Target, a bacterial ribosomal-protein-serine acetyltransferase: MFSRQVTDQITLRLALPFYAEPLFRLTDENRGYLRRWLPWLDAVTEVDQTRRFLVAQLDRFAKGDALCVLIFWEHELIGVAGFHTIDATNQIGTIGYWLAEAFTGRGIMTHVVQSLIDVGQQYYWLQRFEIRCAVDNHASRAIPERLGFKLEGVLQRAEKIYGRWHDMAVYALLRSPPR

Starting nanobody, numbered sequentially along its chain: EVQLVESGGGLVQPGGSLRLSCAASGRTISTYVLAWYRQAPGKGRELVAGIDSRGSTEYADSVKGRFTISRDNAKNTLYLQMNSLRPEDTAVYYCAAVFNHNWFYVFQFPELFDYWGQGTLVTVSS

Predicted structure:
Amino acid sequence: MFSRQVTDQITLRLALPFYAEPLFRLTDENRGYLRRWLPWLDAVTEVDQTRRFLVAQLDRFAKGDALCVLIFWEHELIGVAGFHTIDATNQIGTIGYWLAEAFTGRGIMTHVVQSLIDVGQQYYWLQRFEIRCAVDNHASRAIPERLGFKLEGVLQRAEKIYGRWHDMAVYALLRSPPR
Amino acid sequence: EVQLVESGGGLVQPGGSLRLSCAASGRTISTYVLAWYRQAPGKGRELVAGIDSRGSTEYADSVKGRFTISRDNAKNTLYLQMNSLRPEDTAVYYCAAVFNHNWFYVFQFPELFDYWGQGTLVTVSS
């Protein structure tokens, strides 16, 4: 419901609270893999926490401050993506994503991020797109690199994940509006 | 290193107003996710309000419409305007910060915040 077709197999659906159970199950099934790069995995132990997250994203969507979408391969929920921050004043969108381990390495997220850039340009008038990845998360970095983002710098000790500090690569892509 | 110092707590009557401040030092907080948490005696810390680096806000249901979170990046300060105060708002209020560009969940989990103030007591009673 409320979806965008990306490829024959890839659909993005608006993240709605009734996806709480399948999203929690996907998170739970992929904890070991995801916790390497995401600090919230050990804290999320109940479906109701996932439901509260989805309600919060819907509130931000209504305000134009974020856009959270669920990634489907055919009919299977496989990940999350979107603008976790939209700055309408400066026309900047900050893109975040994660994918279930079984679906990595297939080019899926590259298609998803391109579709989000298109959405950001068309419906949010964004002119700058940001992606931040841990420097040693080479899989995540490959996505902005394939899409022609420029590496603008590295933020040292920017994020702490389960007791370990990570340096964060900052990627940006600029898009000008029509004259 | 970010250091956070809260101020503005005190005793106030039900229906009254109070403004909390959180002064940050050590680094500019403009790129940080900031929040107010509170802890009543015998209870865990709970979110009051959060604000991200781009100004997007989130509020606990119990305070929506009564409390306003804001940030002044030029003064390196976080604020909480509290109106229509109730006895159940009595708690120690904490300022928290994290340099977080990850997707999701931050405000639900106080343990994800790296920097905390010492707290300021707010008492709402007759």
């Amino acid at each position: 419901m409320f979806s965008r077709q990306v490829t024959d197999q890839i659909t993005l659906r608006l993240a709605l609270p009734f996806y709480a159970e399948p999203l929690f199950r996907l998170t739970d099934e992929n904890r070991g893999y995801l916790r390497r790069w995401l600090p919230w995995l050990d804290a999320v132990t109940e479906v109701d926490q996932t439901r509260r997250f989805l309600v919060a994203q819907l509130d931000r969507f209504a305000k134009g401050d974020a856009l959270c979408v669920l990634i489907f391969w055919e009919h299977e929920l496989i990940g999350v993506a979107g603008f976790h921050t939209i700055d309408a004043t400066n026309q900047i969108g900050t893109i975040g994503y994660w994918l279930a381990e079984a679906f990595t390495g297939r080019g899926i997220m590259t298609h998803v991020v391109q579709s989000l850039i298109d959405v950001g340009q068309q419906y949010y008038w964004l002119q700058r797109f940001e992606i931040r990845c841990a420097v040693d998360n080479h899989a995540s970095r490959a996505i902005p690199e394939r899409l022609g983002f420029k590496l603008e710098g590295v933020l040292q000790r920017a994020e702490k994940i389960y007791g370990r500090w990570h340096d964060m690569a900052v990627y940006a892509l600029l898009r000008s509006p029509p004259r | 290193e970010v250091q956070l110092v809260e101020s503005g707590g005190g005793l106030v009557q039900p229906g009254g107003s109070l403004r909390l401040s959180c002064a940050a030092s050590g680094r500019t907080i403009s790129t940080y996710v900031l929040a107010w948490y509170r802890q009543a005696p015998g209870k865990g810390r709970e979110l009051v309000a959060g604000i991200d680096s781009r100004g997007s806000t989130e509020y606990a249901d119990s305070v929506k419409g009564r409390f306003t979170i804001s940030r002044d990046n030029a003064k390196n300060t976080l604020y909480l305007q509290m109106n229509s105060l109730r006895p159940e708002d009595t708690a120690v209020y904490y300022c928290a910060a994290v340099f977080n560009h990850n997707w999701f969940y931050v405000f639900q989990f106080p343990e994800l915040f790296d920097y905390w103030g010492q707290g300021t007591l707010v008492t709402v009673s007759s």

All structures and binding effects here are computed rather than measured, and may be mistaken.

What does N102->S, in the binder's CDR3, do to the starting design?

Result: Predicted binding is stronger. The asparagine rests against target L38, whereas the shorter serine hydrogen-bonds to target E159. Next door, binder W103 gains contacts with target P39 and E159, and binder F104 reaches target F83, so a small polar residue may help the loop settle. This mutant becomes the reference, the design on which further substitutions are made and judged.

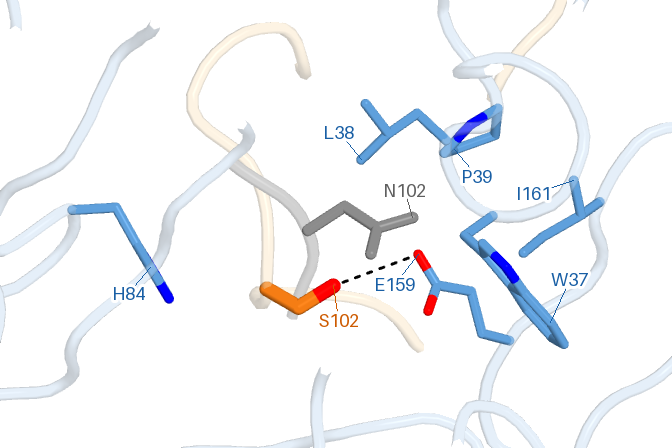
N102->S near target L38, P39 and E159, with the old side chain gray, the new one orange and target residues blue. Each close-up shows one of several predicted models, with close polar atoms joined by dashes; the text goes by what most predictions agree on, which may be fewer bonds.

How does S102->T + L112->F, both in CDR3, compare with the reference?

Result: It scores far below. In the reference, serine bonds to target E159 and leucine lies against target P39 and W40. Both replacements add bulk, but the mutant cannot be placed reliably on the target, so contacts cannot show which is responsible.

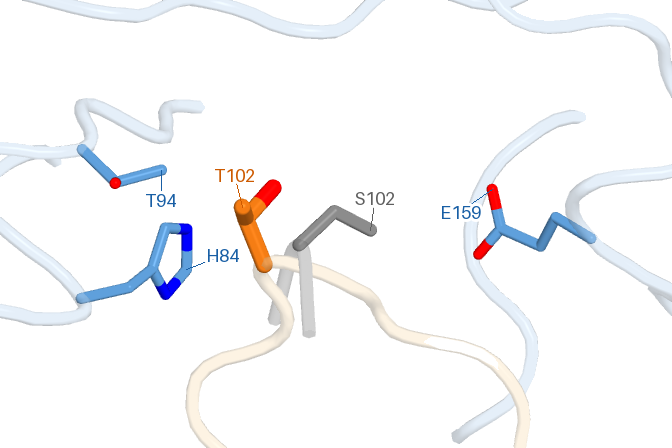
S102->T beside target H84, T94 and E159.

What happens with the CDR3 pair F99->M + D114->Y?

Result: Predicted binding is much weaker. Methionine keeps the phenylalanine's contact with target A158 and adds W165, while tyrosine packs against target K160 and bonds to its backbone, where aspartate only grazes the surface. However, the binder shifts: its S56 loses a hydrogen bond to target D65, and its W103 trades target L38 and P39 for other partners. That rearrangement may outweigh the local gains.

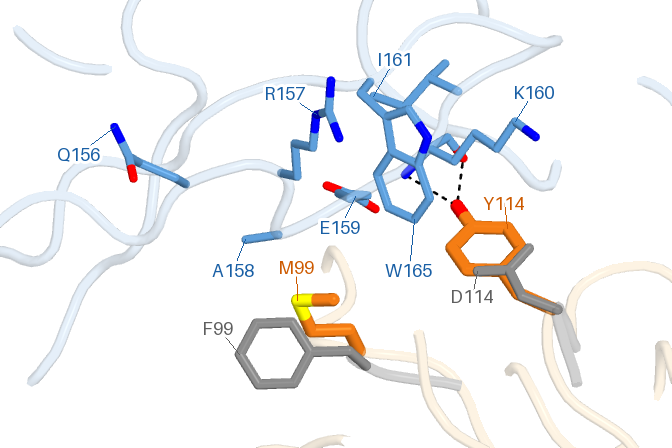
F99->M + D114->Y with target A158, K160 and W165.

How does H101->E + Y105->Q, also in CDR3, fare?

Result: The pair is computed to be highly unfavorable. In the reference, the histidine only brushes target H84 and the tyrosine target F53. The mutant has no dependable modelled placement, and those faint contacts do not explain so large a drop.

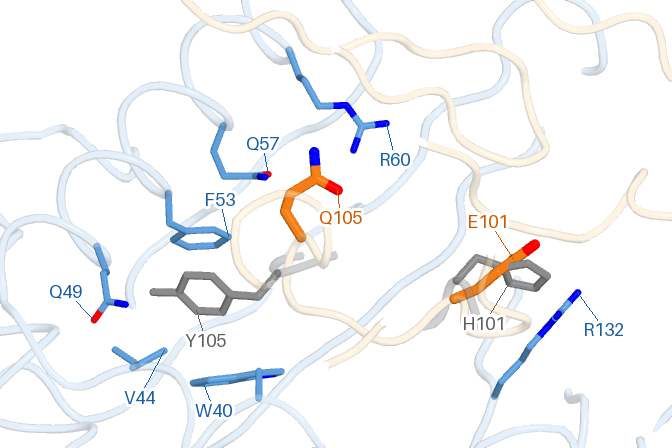
H101->E + Y105->Q among target W40, F53, R60 and R132.

What about Y105->V on its own?

Result: It scores about level with the reference, which is retained. The tyrosine's light touch on target F53 gives way to a hydrogen bond from the valine backbone to target Q57, and binder Q108 picks up target Q49 and R52. In this setting, the aromatic ring appears dispensable.

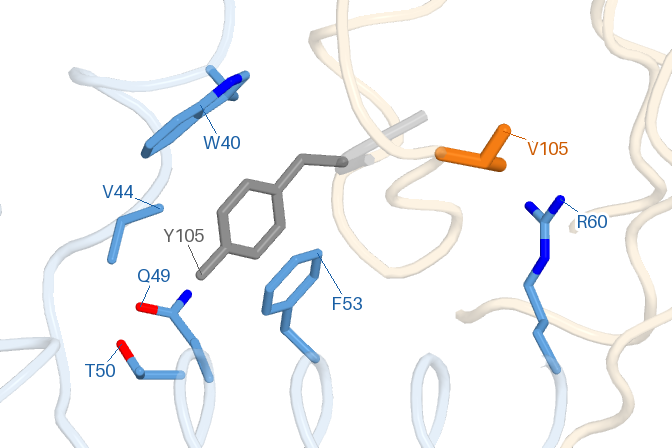
Y105->V near target W40, V44, T50 and F53.

What comes of combining CDR2 and CDR3 substitutions in E58->D + Y105->W?

Result: The combination is predicted to weaken binding greatly. The shorter aspartate gives up a marginal contact with target A56. Tryptophan sits more fully against target F53, but binder F104 loses target G82 and F83, and binder L112 loses target P39. The larger ring may displace its neighbors, though neither substitution is tested alone.

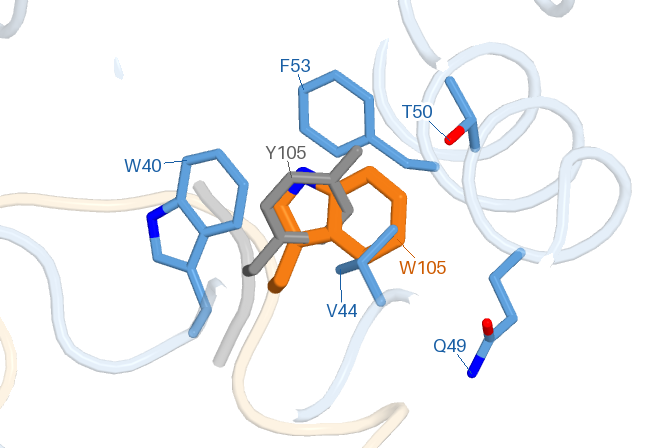
Y105->W with target W40, V44 and F53.

And how does Y105->W + E111->V, within CDR3, turn out?

Result: This mutant also scores far below the reference. Tryptophan again meets target F53, while valine retains little of the glutamate's packing against target A43. Binder S102 loses its bond to target E159. Suspicion falls on the tryptophan shared with the previous mutant, but its partners could contribute.

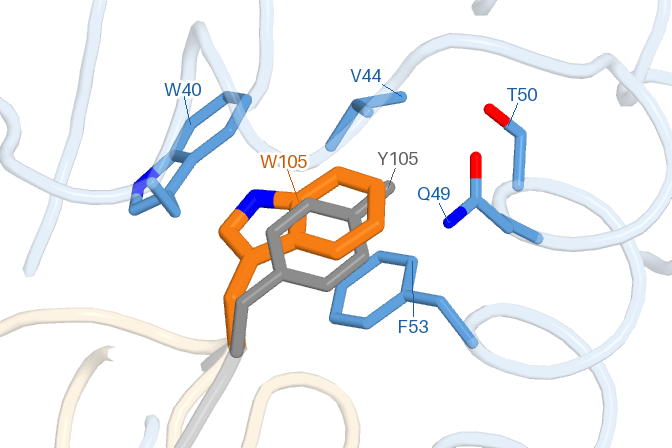
Y105->W alongside target Q49, T50 and F53.

What is the effect of F99->Y + S102->F in CDR3?

Result: Predicted binding is weaker. Tyrosine leaves the phenylalanine's place on target A158 to hydrogen-bond with target R132. At 102, phenylalanine cannot make the serine's bond to target E159 and only skims target W40. The binder shifts, and a new salt bridge from its R54 to target D65 apparently does not make up the difference.

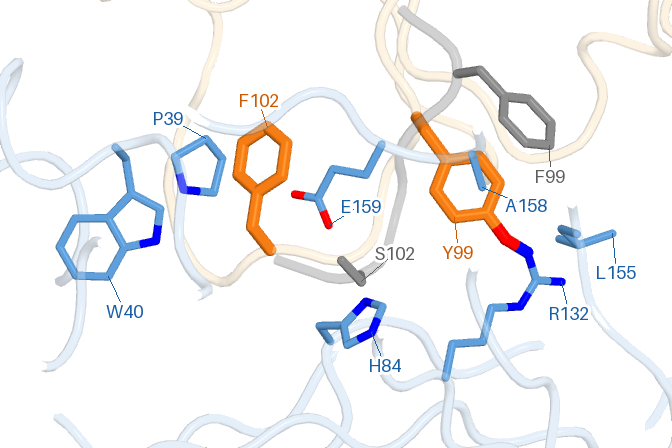
F99->Y + S102->F near target W40, R132, A158 and E159.

Where does S53->D + N100->T, in CDR2 and CDR3 respectively, land?

Result: It scores above the reference and replaces it. Serine 53 has no lasting contact, whereas aspartate approaches target T85 and R132, bringing a negative charge toward a positive one. Threonine turns the asparagine's glancing contact with target E159 into a hydrogen bond. As the binder shifts, its H101 backbone also bonds to that glutamate and its S102 lets go. Either substitution, or both, could account for the gain.

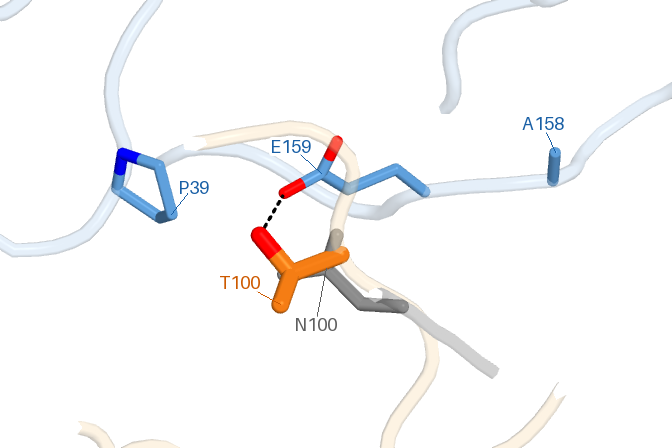
N100->T beside target P39, A158 and E159.

What does the single CDR3 substitution F104->W do?

Result: It is predicted to strengthen binding. In the reference, phenylalanine leans only on target W40. Tryptophan nestles among target F53, V80, A81, H84, G96, Y97 and W98, and hydrogen-bonds to H84. Its broader ring, which carries an NH donor, probably fills this largely aromatic pocket more completely. Elsewhere, binder D52 gains a bond to target T85, and the binder's framework K64 pairs with target D59. This mutant is the new reference.

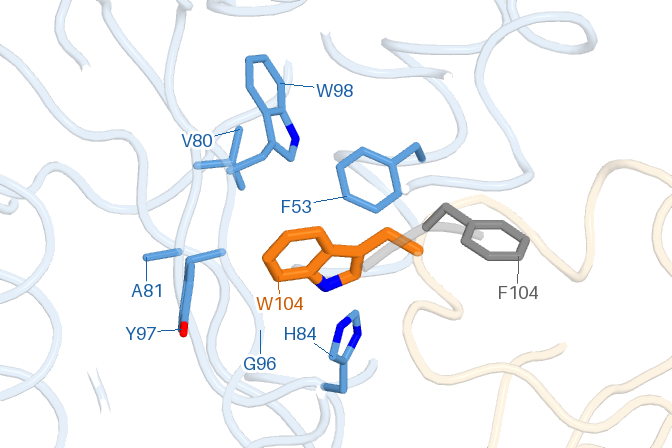
F104->W among target F53, V80, H84, Y97 and W98.

On this background, how does the CDR3 pair Y105->W + Q108->N perform?

Result: Predicted binding is far weaker. Binder Y105 is by now well seated against target W40, V44, T50 and F53, with a hydrogen bond to T50. Tryptophan keeps the packing but loses the bond. Asparagine, one carbon shorter than glutamine, loses the bond to the backbone of target Q49. Losing both polar links plausibly costs more than the extra ring surface returns.

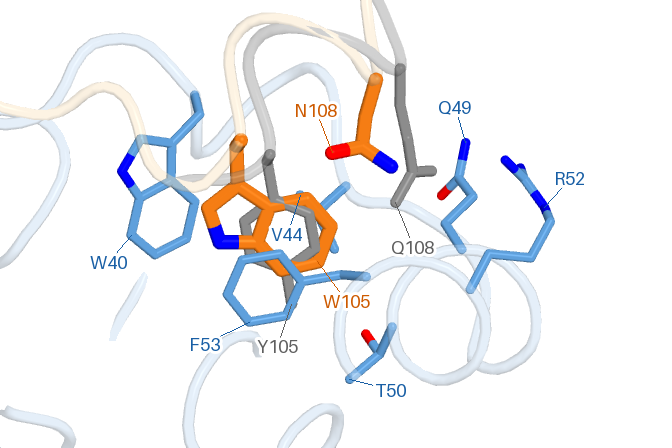
Y105->W + Q108->N with target W40, Q49, T50 and F53.

What follows from T57->H + Q108->W, spanning CDR2 and CDR3?

Result: The pair is computed to be unfavorable. Threonine hydrogen-bonds to target K63 through both backbone and side chain, while histidine hardly reaches it. Tryptophan lies against target R52 and gives up the glutamine's hold on target Q49. Both positions trade hydrogen bonds for bulk, which may explain the decline.

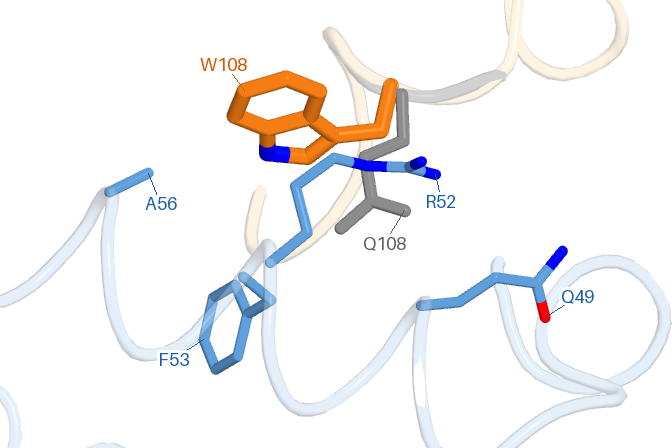
Q108->W near target Q49, R52, F53 and A56.

How does F109->V, alone in CDR3, compare?

Result: It scores below the reference. Phenylalanine spans target A43, V44 and Q49, but valine reaches only A43, suggesting that it is too short for this patch. Farther away, binder D52 loses target T85, and binder K64 loses its salt bridge to target D59.

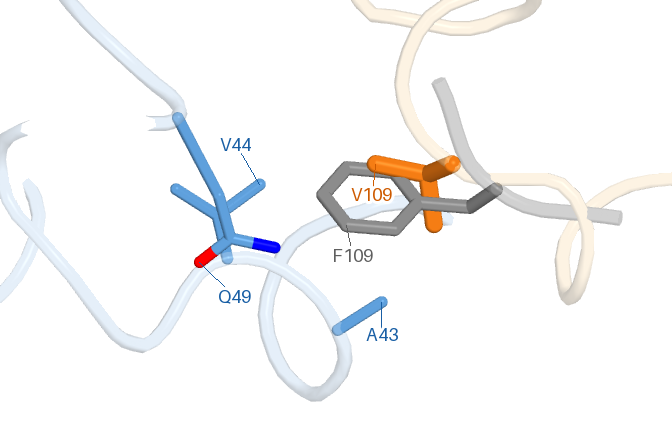
F109->V beside target A43, V44 and Q49.

What happens when CDR2 and CDR3 receive D53->A + W104->L?

Result: The substitutions are predicted to weaken binding sharply. Alanine removes the salt bridge that aspartate makes with target R132 in the reference. Leucine touches target W40 and F53 but loses the rest of the tryptophan's pocket, including the bond to target H84. Both losses probably matter, though their shares cannot be separated.

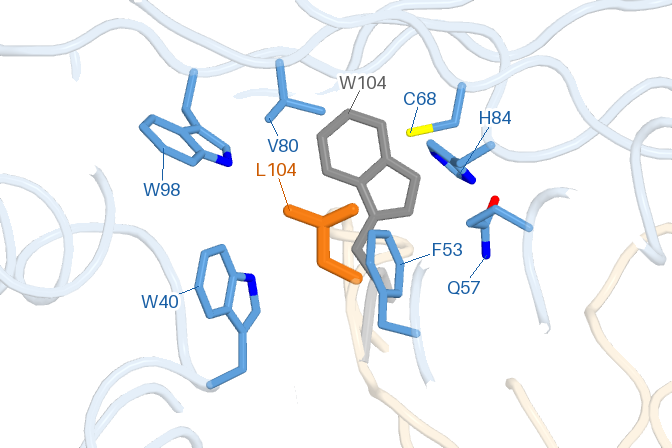
W104->L with target W40, F53, V80, H84 and W98.

How does S56->R + F109->M, again in CDR2 and CDR3, fare?

Result: Predicted binding is essentially unchanged, and the reference stays. Serine hydrogen-bonds to target R60 and the D65 backbone, whereas arginine forms salt bridges with target D65 and D87 and bonds to the I86 backbone. Methionine covers the same patch as phenylalanine, although binder Q108 loses target Q49. Each substitution may be tolerated, or their effects may cancel.

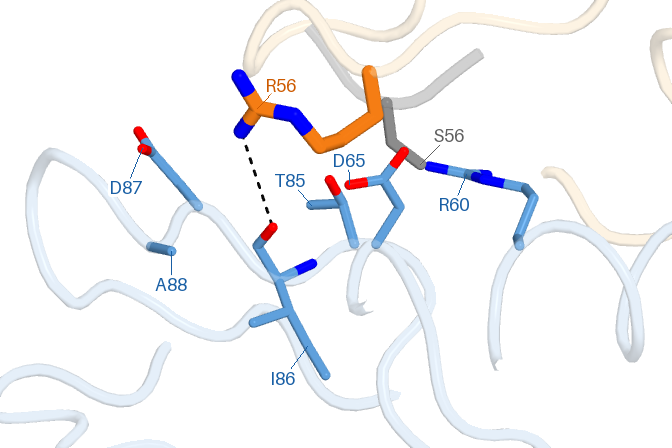
S56->R near target R60, D65, I86 and D87.

The best design overall carries S53->D + N100->T + N102->S + F104->W. It scores far above the start, and its interface is modelled with confidence.

Its sequence: EVQLVESGGGLVQPGGSLRLSCAASGRTISTYVLAWYRQAPGKGRELVAGIDDRGSTEYADSVKGRFTISRDNAKNTLYLQMNSLRPEDTAVYYCAAVFTHSWWYVFQFPELFDYWGQGTLVTVSS

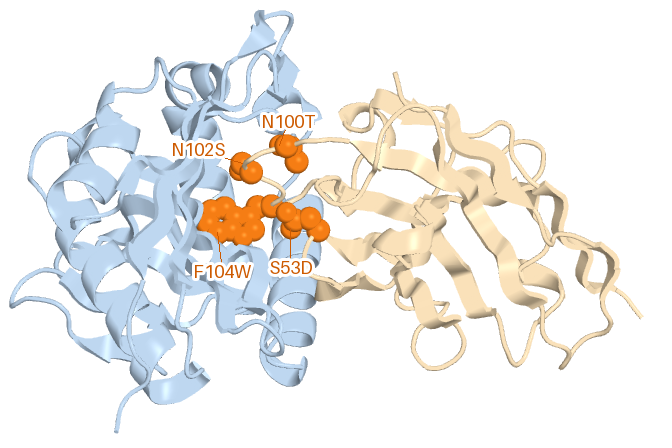
The whole final complex, with the target pale blue, the binder pale orange and the side chains that differ from the start as orange spheres.

What, then, does this target want from a binder?

The predictions favor a CDR3 that combines aromatic packing with well-placed hydrogen bonds. The clearest evidence, from single substitutions, supports tryptophan at 104, in the pocket around target F53, H84 and W98, serine over asparagine at 102, and phenylalanine over valine at 109, where methionine may also serve. In the final model, binder S102 bonds to target W40, binder Y105 to target T50, and binder Q108 to the backbone of target Q49. Binder F99, W103 and L112 add further packing.

Around this core, the favored design matches the target's charges and polar groups. Binder D52, D53 and R54 pair with target R60, R132 and D87 respectively, binder T57 bonds to target K63, and binder T100 and H101 engage target E159. The gain from D53 and T100 is seen only as a pair.

The predictions argue against shrinking 109 to valine. Less firmly, because these substitutions come in pairs, they disfavor extra bulk at 102, leucine at 104, tryptophan at 105, and replacements that break the polar links at 53, 57 or 108. Larger side chains appear useful where they fill a pocket, as at 104, and costly where they sacrifice hydrogen bonds or unseat their neighbors.